Q: The target is a DUF6894 domain-containing protein from Phyllobacterium sp. 628.

Target sequence: MPKFRFVFHEETEREEVTDIELRDHEEALAEARRAALETIIDEVLEGNDPTRWVVRVYNDTEQLIGTIFFVDLLSSAPNPPGL

Starting nanobody, numbered sequentially: EVKLVESGGGLVQPGGSLRLSCAASGSISIFLAIGWYRQTPGKQRDLVADIILGSITDYGDSVKGRFTISRDNTKNTVYLQMNSLKPEDTAVYYCYGEGSGGKKYWGQGTQVTVSS

Computed backbone of the complex, before any changes:
Amino acid sequence: MPKFRFVFHEETEREEVTDIELRDHEEALAEARRAALETIIDEVLEGNDPTRWVVRVYNDTEQLIGTIFFVDLLSSAPNPPGL
Amino acid sequence: EVKLVESGGGLVQPGGSLRLSCAASGSISIFLAIGWYRQTPGKQRDLVADIILGSITDYGDSVKGRFTISRDNTKNTVYLQMNSLKPEDTAVYYCYGEGSGGKKYWGQGTQVTVSS
């Protein structure tokens, strides 16, 4: 299975999760989004504000697959049509 | 619709320098990420450098230490200073932006050729 690397940018801190085996790029981005949502929940419950955090997803050839912006996840709560 | 227009590409000798500019037709504050990708024939576009949320910078491993990304919000322009250029840096360089909701913006590209 392809391997992926998630890089969490937490303001001035950086954390990496390596050797994540997932089927393809689409699944990797979905898993990164899920991990970001769990992180948001945990941080908010601890009284922290992770709004400016991001997760970057890289494949095993170091190509950037995509970026999950926590600000997007926080603003994506169900809204009226046109949002 | 905001458009991105690159300039500053050209032919340069190995060891030389170039400065690329990417002018946005509107405010660059709409971008959660803005920066540069490059592409050689037959390959996918690779991240060269970008600025994330106005403050976090990221660089491709092969350019780290040689290239510097910066921005000027009053001119709605992003710059790529490219020093110590190598033949391997030869590519089409694209300005790239990502807005909220995953919206992607690409410039038309500017050719950089590093050859003796």
């Amino acid at each position: 299975m392809p391997k992926f690397r998630f890089v969490f940018h937490e303001e001035t801190e950086r954390e990496e999760v390596t050797d994540i085996e997932l089927r393809d790029h689409e699944e990797a981005l979905a898993e990164a989004r899920r991990a970001a949502l769990e992180t948001i929940i945990d941080e908010v419950l601890e009284g922290n504000d992770p709004t400016r955090w991001v997760v970057r997803v890289y494949n095993d050839t170091e190509q950037l697959i995509g970026t999950i912006f926590f600000v997007d996840l926080l603003s994506s709560a169900p809204n009226p049509p046109g949002l | 619709e905001v458009k991105l227009v690159e300039s500053g590409g050209g032919l340069v000798q190995p060891g030389g320098s170039l400065r690329l500019s990417c002018a946005a037709s509107g405010s660059i504050s709409i971008f959660l990420a803005i920066g540069w990708y490059r592409q050689t024939p037959g390959k996918q576009r690779d991240l060269v450098a970008d600025i994330i949320l106005g403050s976090i910078t990221d660089y491709g491993d092969s350019v780290k230490g040689r290239f510097t990304i910066s921005r000027d919000n009053t001119k709605n322009t992003v710059y790529l200073q490219m020093n110590s250029l190598k033949p391997e840096d030869t590519a089409v360089y694209y300005c790239y932006g990502e807005g909220s909701g995953g919206k992607k913006y690409w410039g038309q590209g500017t050719q950089v050729t590093v050859s003796s």

A: All structures and binding effects here are computed, not measured, and may be mistaken.

Q: Are the binder substitutions Ala33→Thr, Asp50→Glu and Ile56→Met together expected to increase affinity?

A: No; a large decrease is expected. Originally, Ala33 in CDR1 rests against target Phe69, while in CDR2 Asp50 forms a salt bridge with target Arg56 and Ile56 meets target His9. The variant has no reliable pose, so the cause is unclear. The starting design remains the template, the best so far, on which each step builds.

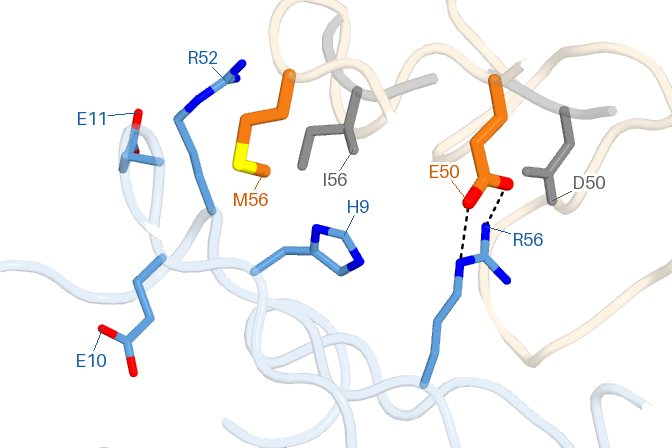
Binder Ile56→Met and Asp50→Glu, with old side chains gray, new ones orange, and target residues including His9 and Arg56 blue. Here and below, any dashes link polar atoms that lie close in one sampled model; some don't hold up in repeat predictions, and the text doesn't count them.

Q: Can you tell me whether Gly102→Leu in CDR3 improves predicted affinity?

A: No, predicted affinity drops. Glycine and leucine both merely graze target Asp72, so the contacts don't explain it. Gly102 stays.

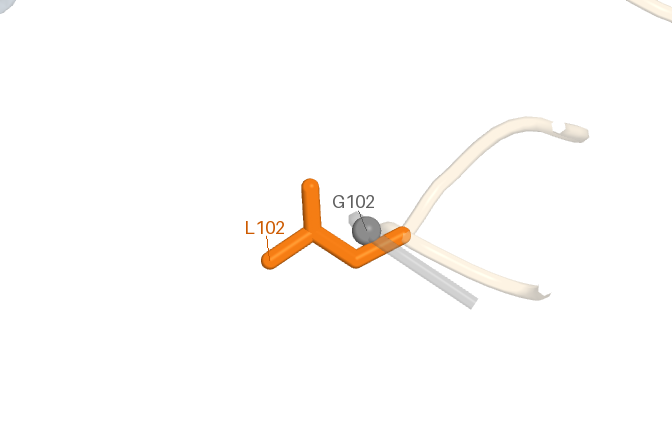
Binder Gly102→Leu, with no target residue close enough to draw.

Q: How does modelled binding shift, if at all, with Ser55→Tyr and Ser100→Arg?

A: It shifts upward, and both enter the template. In CDR2, Ser55 only brushes target Arg52, whereas tyrosine hydrogen-bonds to the backbone of target His9, Glu11 and Arg52 and lies against the latter two. In CDR3, arginine turns serine's hydrogen bond with target Asp72 into a salt bridge, and adds packing on target Val71 and a hydrogen bond to target Ser75. Longer reach plausibly helps both, though their contributions can't be separated.

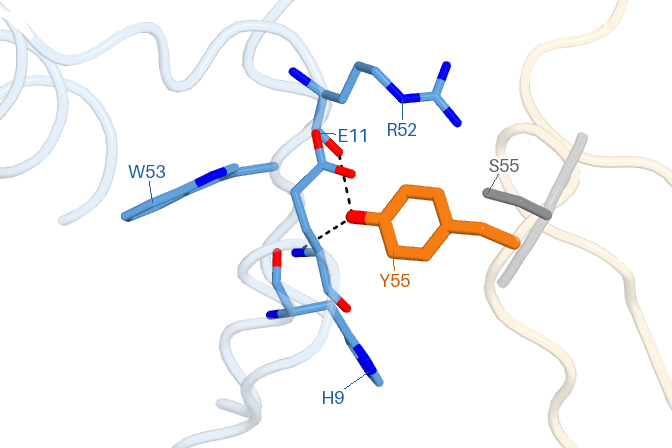
Binder Ser55→Tyr beside target His9, Glu11, Arg52 and Trp53.

Q: Are Asp58→Met and Gly101→Arg expected to strengthen binding?

A: No; a large decrease is expected, and neither is kept. Asp58 in CDR2 forms a salt bridge with target Arg56 and a hydrogen bond with target Tyr58, and uncharged methionine makes neither. Binder Tyr55 also loses hold of the backbone at target His9 and Glu11. Arg101 keeps glycine's backbone hydrogen bond to target Asp72, so suspicion falls more on position 58.

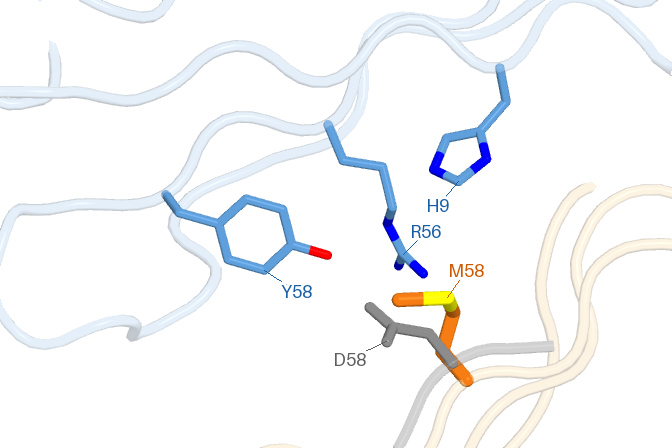
Binder Asp58→Met beside target His9, Arg56 and Tyr58.

Q: Do Ile52→Pro, Leu53→Ile and Asp58→Asn, all in CDR2, improve predicted affinity?

A: No, it drops sharply, and no convincing pose emerges. In the template, Ile52 sits against target Arg56 and Phe69, and Leu53 both packs against target Arg52 and hydrogen-bonds to it through the backbone. Proline might distort this loop, and asparagine lacks the charge for target Arg56. All three are discarded.

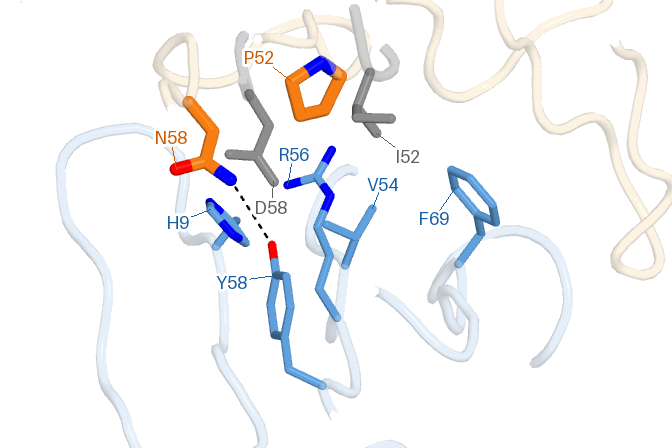
Binder Asp58→Asn and Ile52→Pro near target Val54, Arg56, Tyr58 and Phe69.

Q: How does modelled binding shift with Ile52→Leu?

A: It doesn't shift appreciably. The similarly sized leucine still contacts target Arg56 and Phe69. Binder Leu53 and Ile56 gain contact with target Val54, while binder Tyr55 loses its bond to target His9 and binder Glu98 leaves target Phe69. These changes may cancel. Ile52 stays.

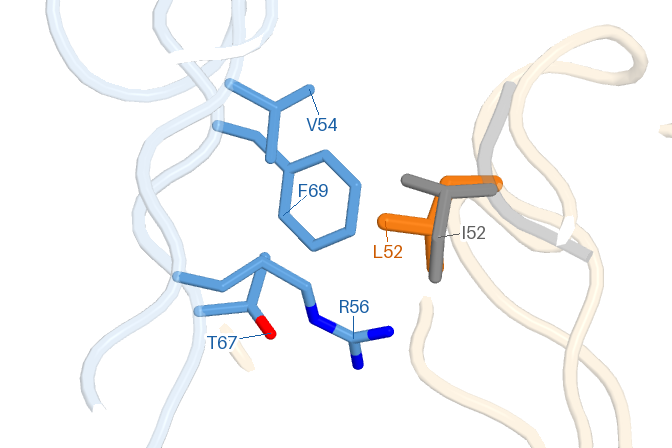
Binder Ile52→Leu among target Val54, Arg56, Thr67 and Phe69.

Q: Is affinity expected to increase with Asp58→Tyr and Glu98→Ile?

A: No; a large decrease is expected, and the template stands. The nanobody docks differently. Position 58 trades its polar bonds with target Arg56 and Tyr58 for contact with target Leu45, and position 98 in CDR3 leaves target Phe69 for Val44 and Gly47. Replacing two acids with hydrophobic residues may remove what orients the binder.

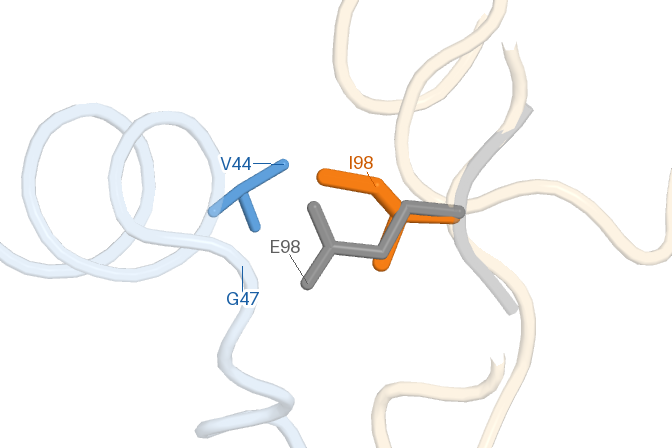
Binder Glu98→Ile near target Val44 and Gly47, with the template overlaid on the variant's pose.

Q: Can you tell me whether Leu53→Gly with Tyr55→Asn improves predicted affinity?

A: No, it drops. Glycine hardly reaches target Arg52, and the shorter asparagine holds none of tyrosine's contacts steadily. The pose moves, with binder Ala33 meeting target Phe69 as binder Ile52 leaves it. CDR2 seems to need more bulk here, and both substitutions are dropped.

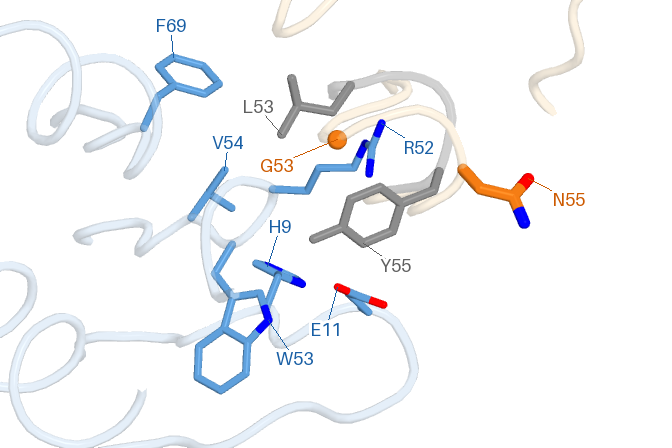
Binder Tyr55→Asn and Leu53→Gly near target His9, Glu11, Arg52 and Val54.

Q: Which way does modelled binding shift, if at all, with Glu98→Val?

A: Downward, so Glu98 stays. Glutamate lies against target Phe69, which valine scarcely reaches. Length may matter more here than hydrophobicity.

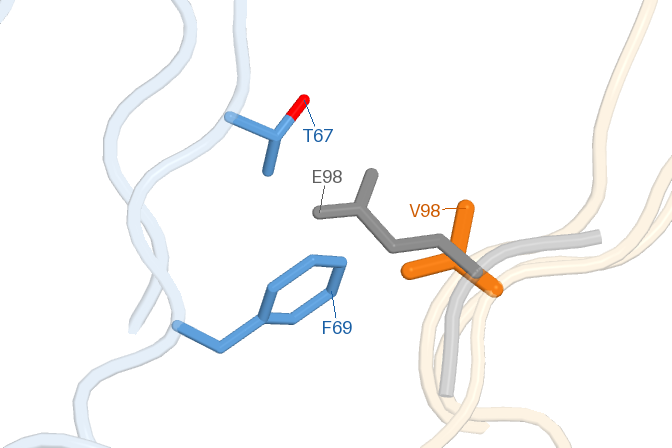
Binder Glu98→Val beside target Thr67 and Phe69.

Q: Is Leu53→Met expected to increase affinity?

A: Yes, an increase is expected, and Met53 joins the template. It keeps leucine's backbone hydrogen bond and packing with target Arg52, and also reaches target Val54 and Phe69. Its longer, flexible chain probably fits this hydrophobic patch more closely.

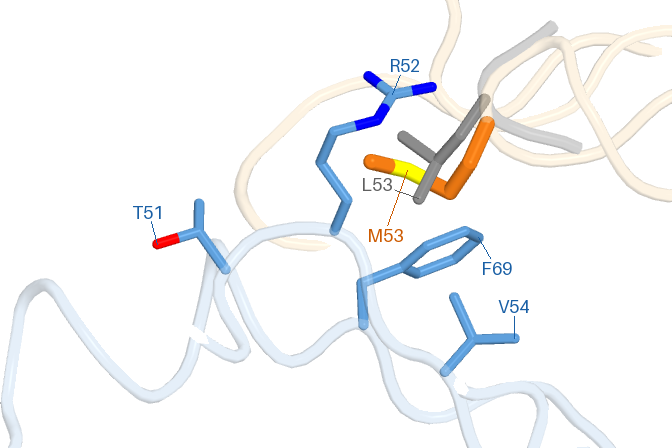
Binder Leu53→Met among target Thr51, Arg52, Val54 and Phe69.

Q: Does the binder's Ile52→Arg improve predicted affinity?

A: No, it drops steeply, with no dependable pose. Isoleucine nestles among target Val54, Arg56 and Phe69. Arginine would put a long, positive side chain in a largely hydrophobic spot beside another positive charge, a likely mismatch. Ile52 is retained.

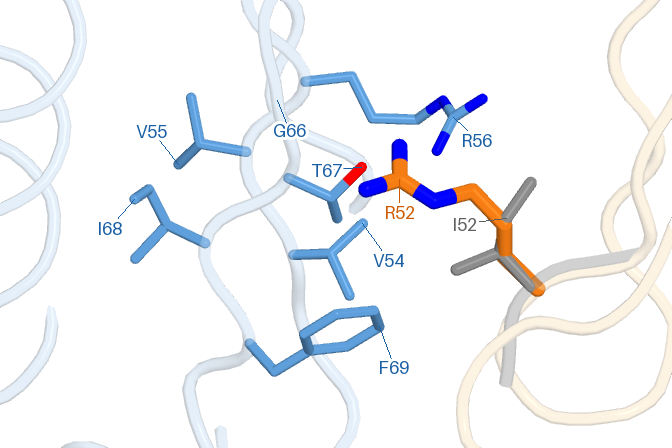
Binder Ile52→Arg overlaid on the template's pose, near target Val54, Arg56 and Phe69.

Q: How does modelled binding shift with Tyr55→Pro and Asp58→Phe?

A: It shifts far downward, and neither is kept. Proline cannot supply tyrosine's hydrogen bonds and only skims target Arg52. Phenylalanine cannot replace aspartate's bonds to target Arg56 and Tyr58. Binder Ile52 also loses target Val54 and Phe69, suggesting that CDR2 loosens more widely.

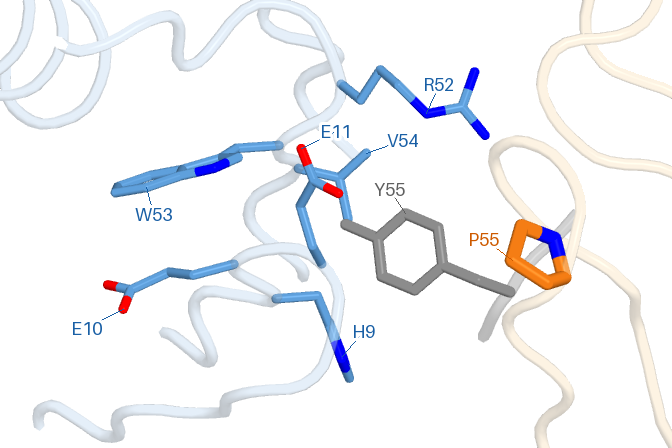
Binder Tyr55→Pro beside target His9, Glu11 and Arg52.

Q: Is Leu32→Asn in CDR1 expected to increase affinity?

A: No; a decrease is expected, so Leu32 stays. Leucine covers target Phe69 and Val71. Asparagine keeps Phe69, loses Val71 and hydrogen-bonds to target Asp72, while binder Met53 moves from target Val54 to Val71. The new bond apparently doesn't repay placing a polar group against a hydrophobic surface.

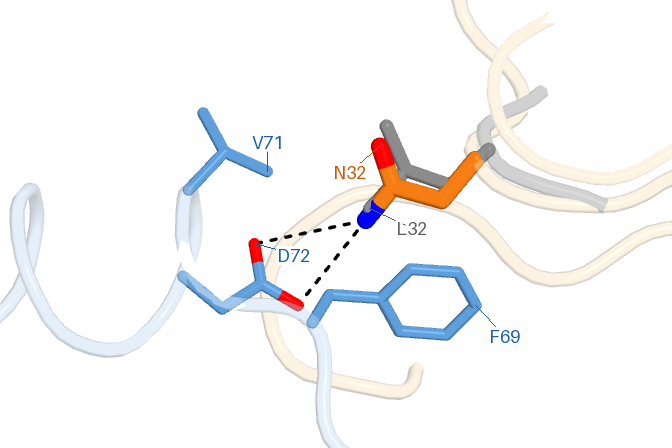
Binder Leu32→Asn beside target Phe69, Val71 and Asp72.

Q: Can you tell me whether Ile52→Tyr improves predicted affinity?

A: No, it drops a long way. Tyrosine keeps contact with target Val54 and Arg56 and gains packing and a hydrogen bond at target His9, but gives up target Phe69. Binder Tyr55 loses its hydrogen bonds to the target backbone, perhaps because the new ring crowds it. The template is unchanged.

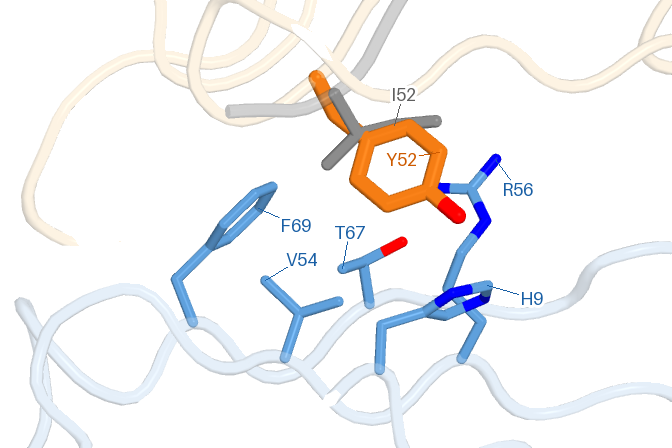
Binder Ile52→Tyr among target His9, Val54, Arg56 and Phe69.

Q: Does modelled binding shift with Ala33→Arg and Gly99→Ser?

A: It shifts strongly downward, and the pose moves. Arginine touches target Phe69 as alanine does, but brings its positive charge close to target Arg56. Position 99 in CDR3 only grazes target Asp72 either way. Repulsion is a plausible cause, though untested alone. Both are set aside.

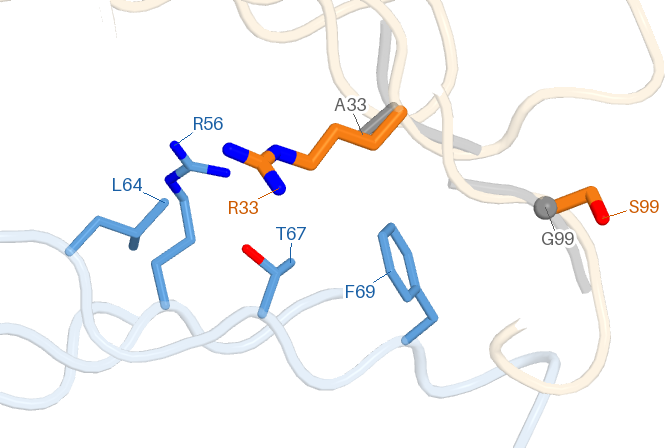
Binder Ala33→Arg and Gly99→Ser, with target Arg56, Leu64, Thr67 and Phe69.

Q: Are Leu32→Asn, Tyr55→Leu and Gly99→Asn expected to increase affinity?

A: No; a large decrease is expected, and none is kept. Asn32 holds target Phe69 but loses Val71. Leu55 lacks tyrosine's hydroxyl and makes only glancing contact with target Arg52. Asn99 finds no stable partner, and binder Arg100 and Gly101 lose their bonds to target Asp72. Both CDR2 and CDR3 appear to lose their grip.

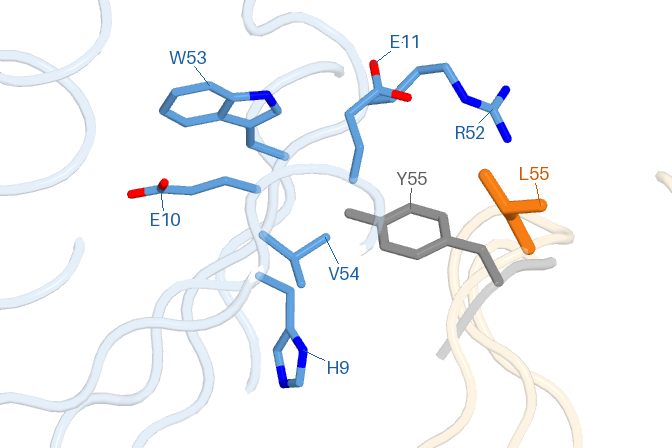
Binder Tyr55→Leu beside target His9, Glu11 and Arg52.

Q: Do Leu32→Met, Asp50→Glu and Ile52→Val improve predicted affinity?

A: Yes, it improves, and all three enter the template. Met32 keeps target Phe69 but not Val71, Glu50 preserves the salt bridge with target Arg56, and Val52 keeps target Val54 and Phe69 while releasing Arg56. Binder Tyr55 gains packing on target His9, and binder Met53 loses target Val54. The contacts don't clearly explain the gain, and no single substitution can be credited. Glu50, also present in the first step, is evidently tolerated in this combination.

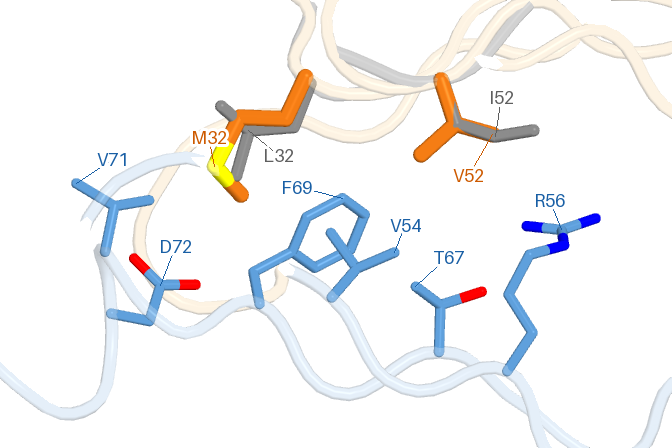
Binder Ile52→Val and Leu32→Met near target Val54, Arg56, Phe69 and Val71.

Q: Which design is best overall?

A: This latest template, carrying Leu32→Met, Asp50→Glu, Ile52→Val, Leu53→Met, Ser55→Tyr and Ser100→Arg. It is predicted to bind far better than the starting design, with a confidently modelled interface.

Its sequence: EVKLVESGGGLVQPGGSLRLSCAASGSISIFMAIGWYRQTPGKQRDLVAEIVMGYITDYGDSVKGRFTISRDNTKNTVYLQMNSLKPEDTAVYYCYGEGRGGKKYWGQGTQVTVSS

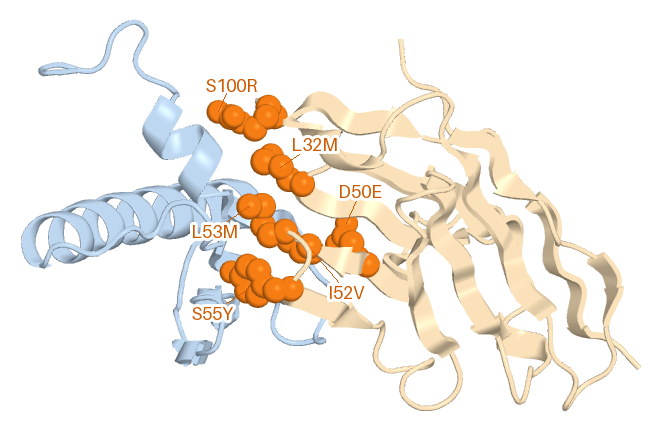
The whole complex, with the target pale blue, the binder pale orange and the substituted side chains as orange spheres.

Q: What does this target want from a binder?

A: The predictions favor aliphatic cover for the target's strand surface at Val54 and Phe69: leucine or methionine at binder position 32, a modest branched side chain at 52, and methionine at 53. Glu98 adds a long side chain against target Phe69.

Around that patch, they favor acids at binder positions 50 and 58 for target Arg56, tyrosine at 55 for the backbone of target His9, Glu11 and Arg52, and arginine at 100 for the helical Asp72 and Ser75, supported by binder Gly101's backbone.

They disfavor arginine or tyrosine at binder position 52, asparagine at 32, valine at 98 and leucine at 102. Replacing binder Tyr55 or Asp58, or putting arginine at 33, also looks unfavorable, though that evidence comes only from combined substitutions.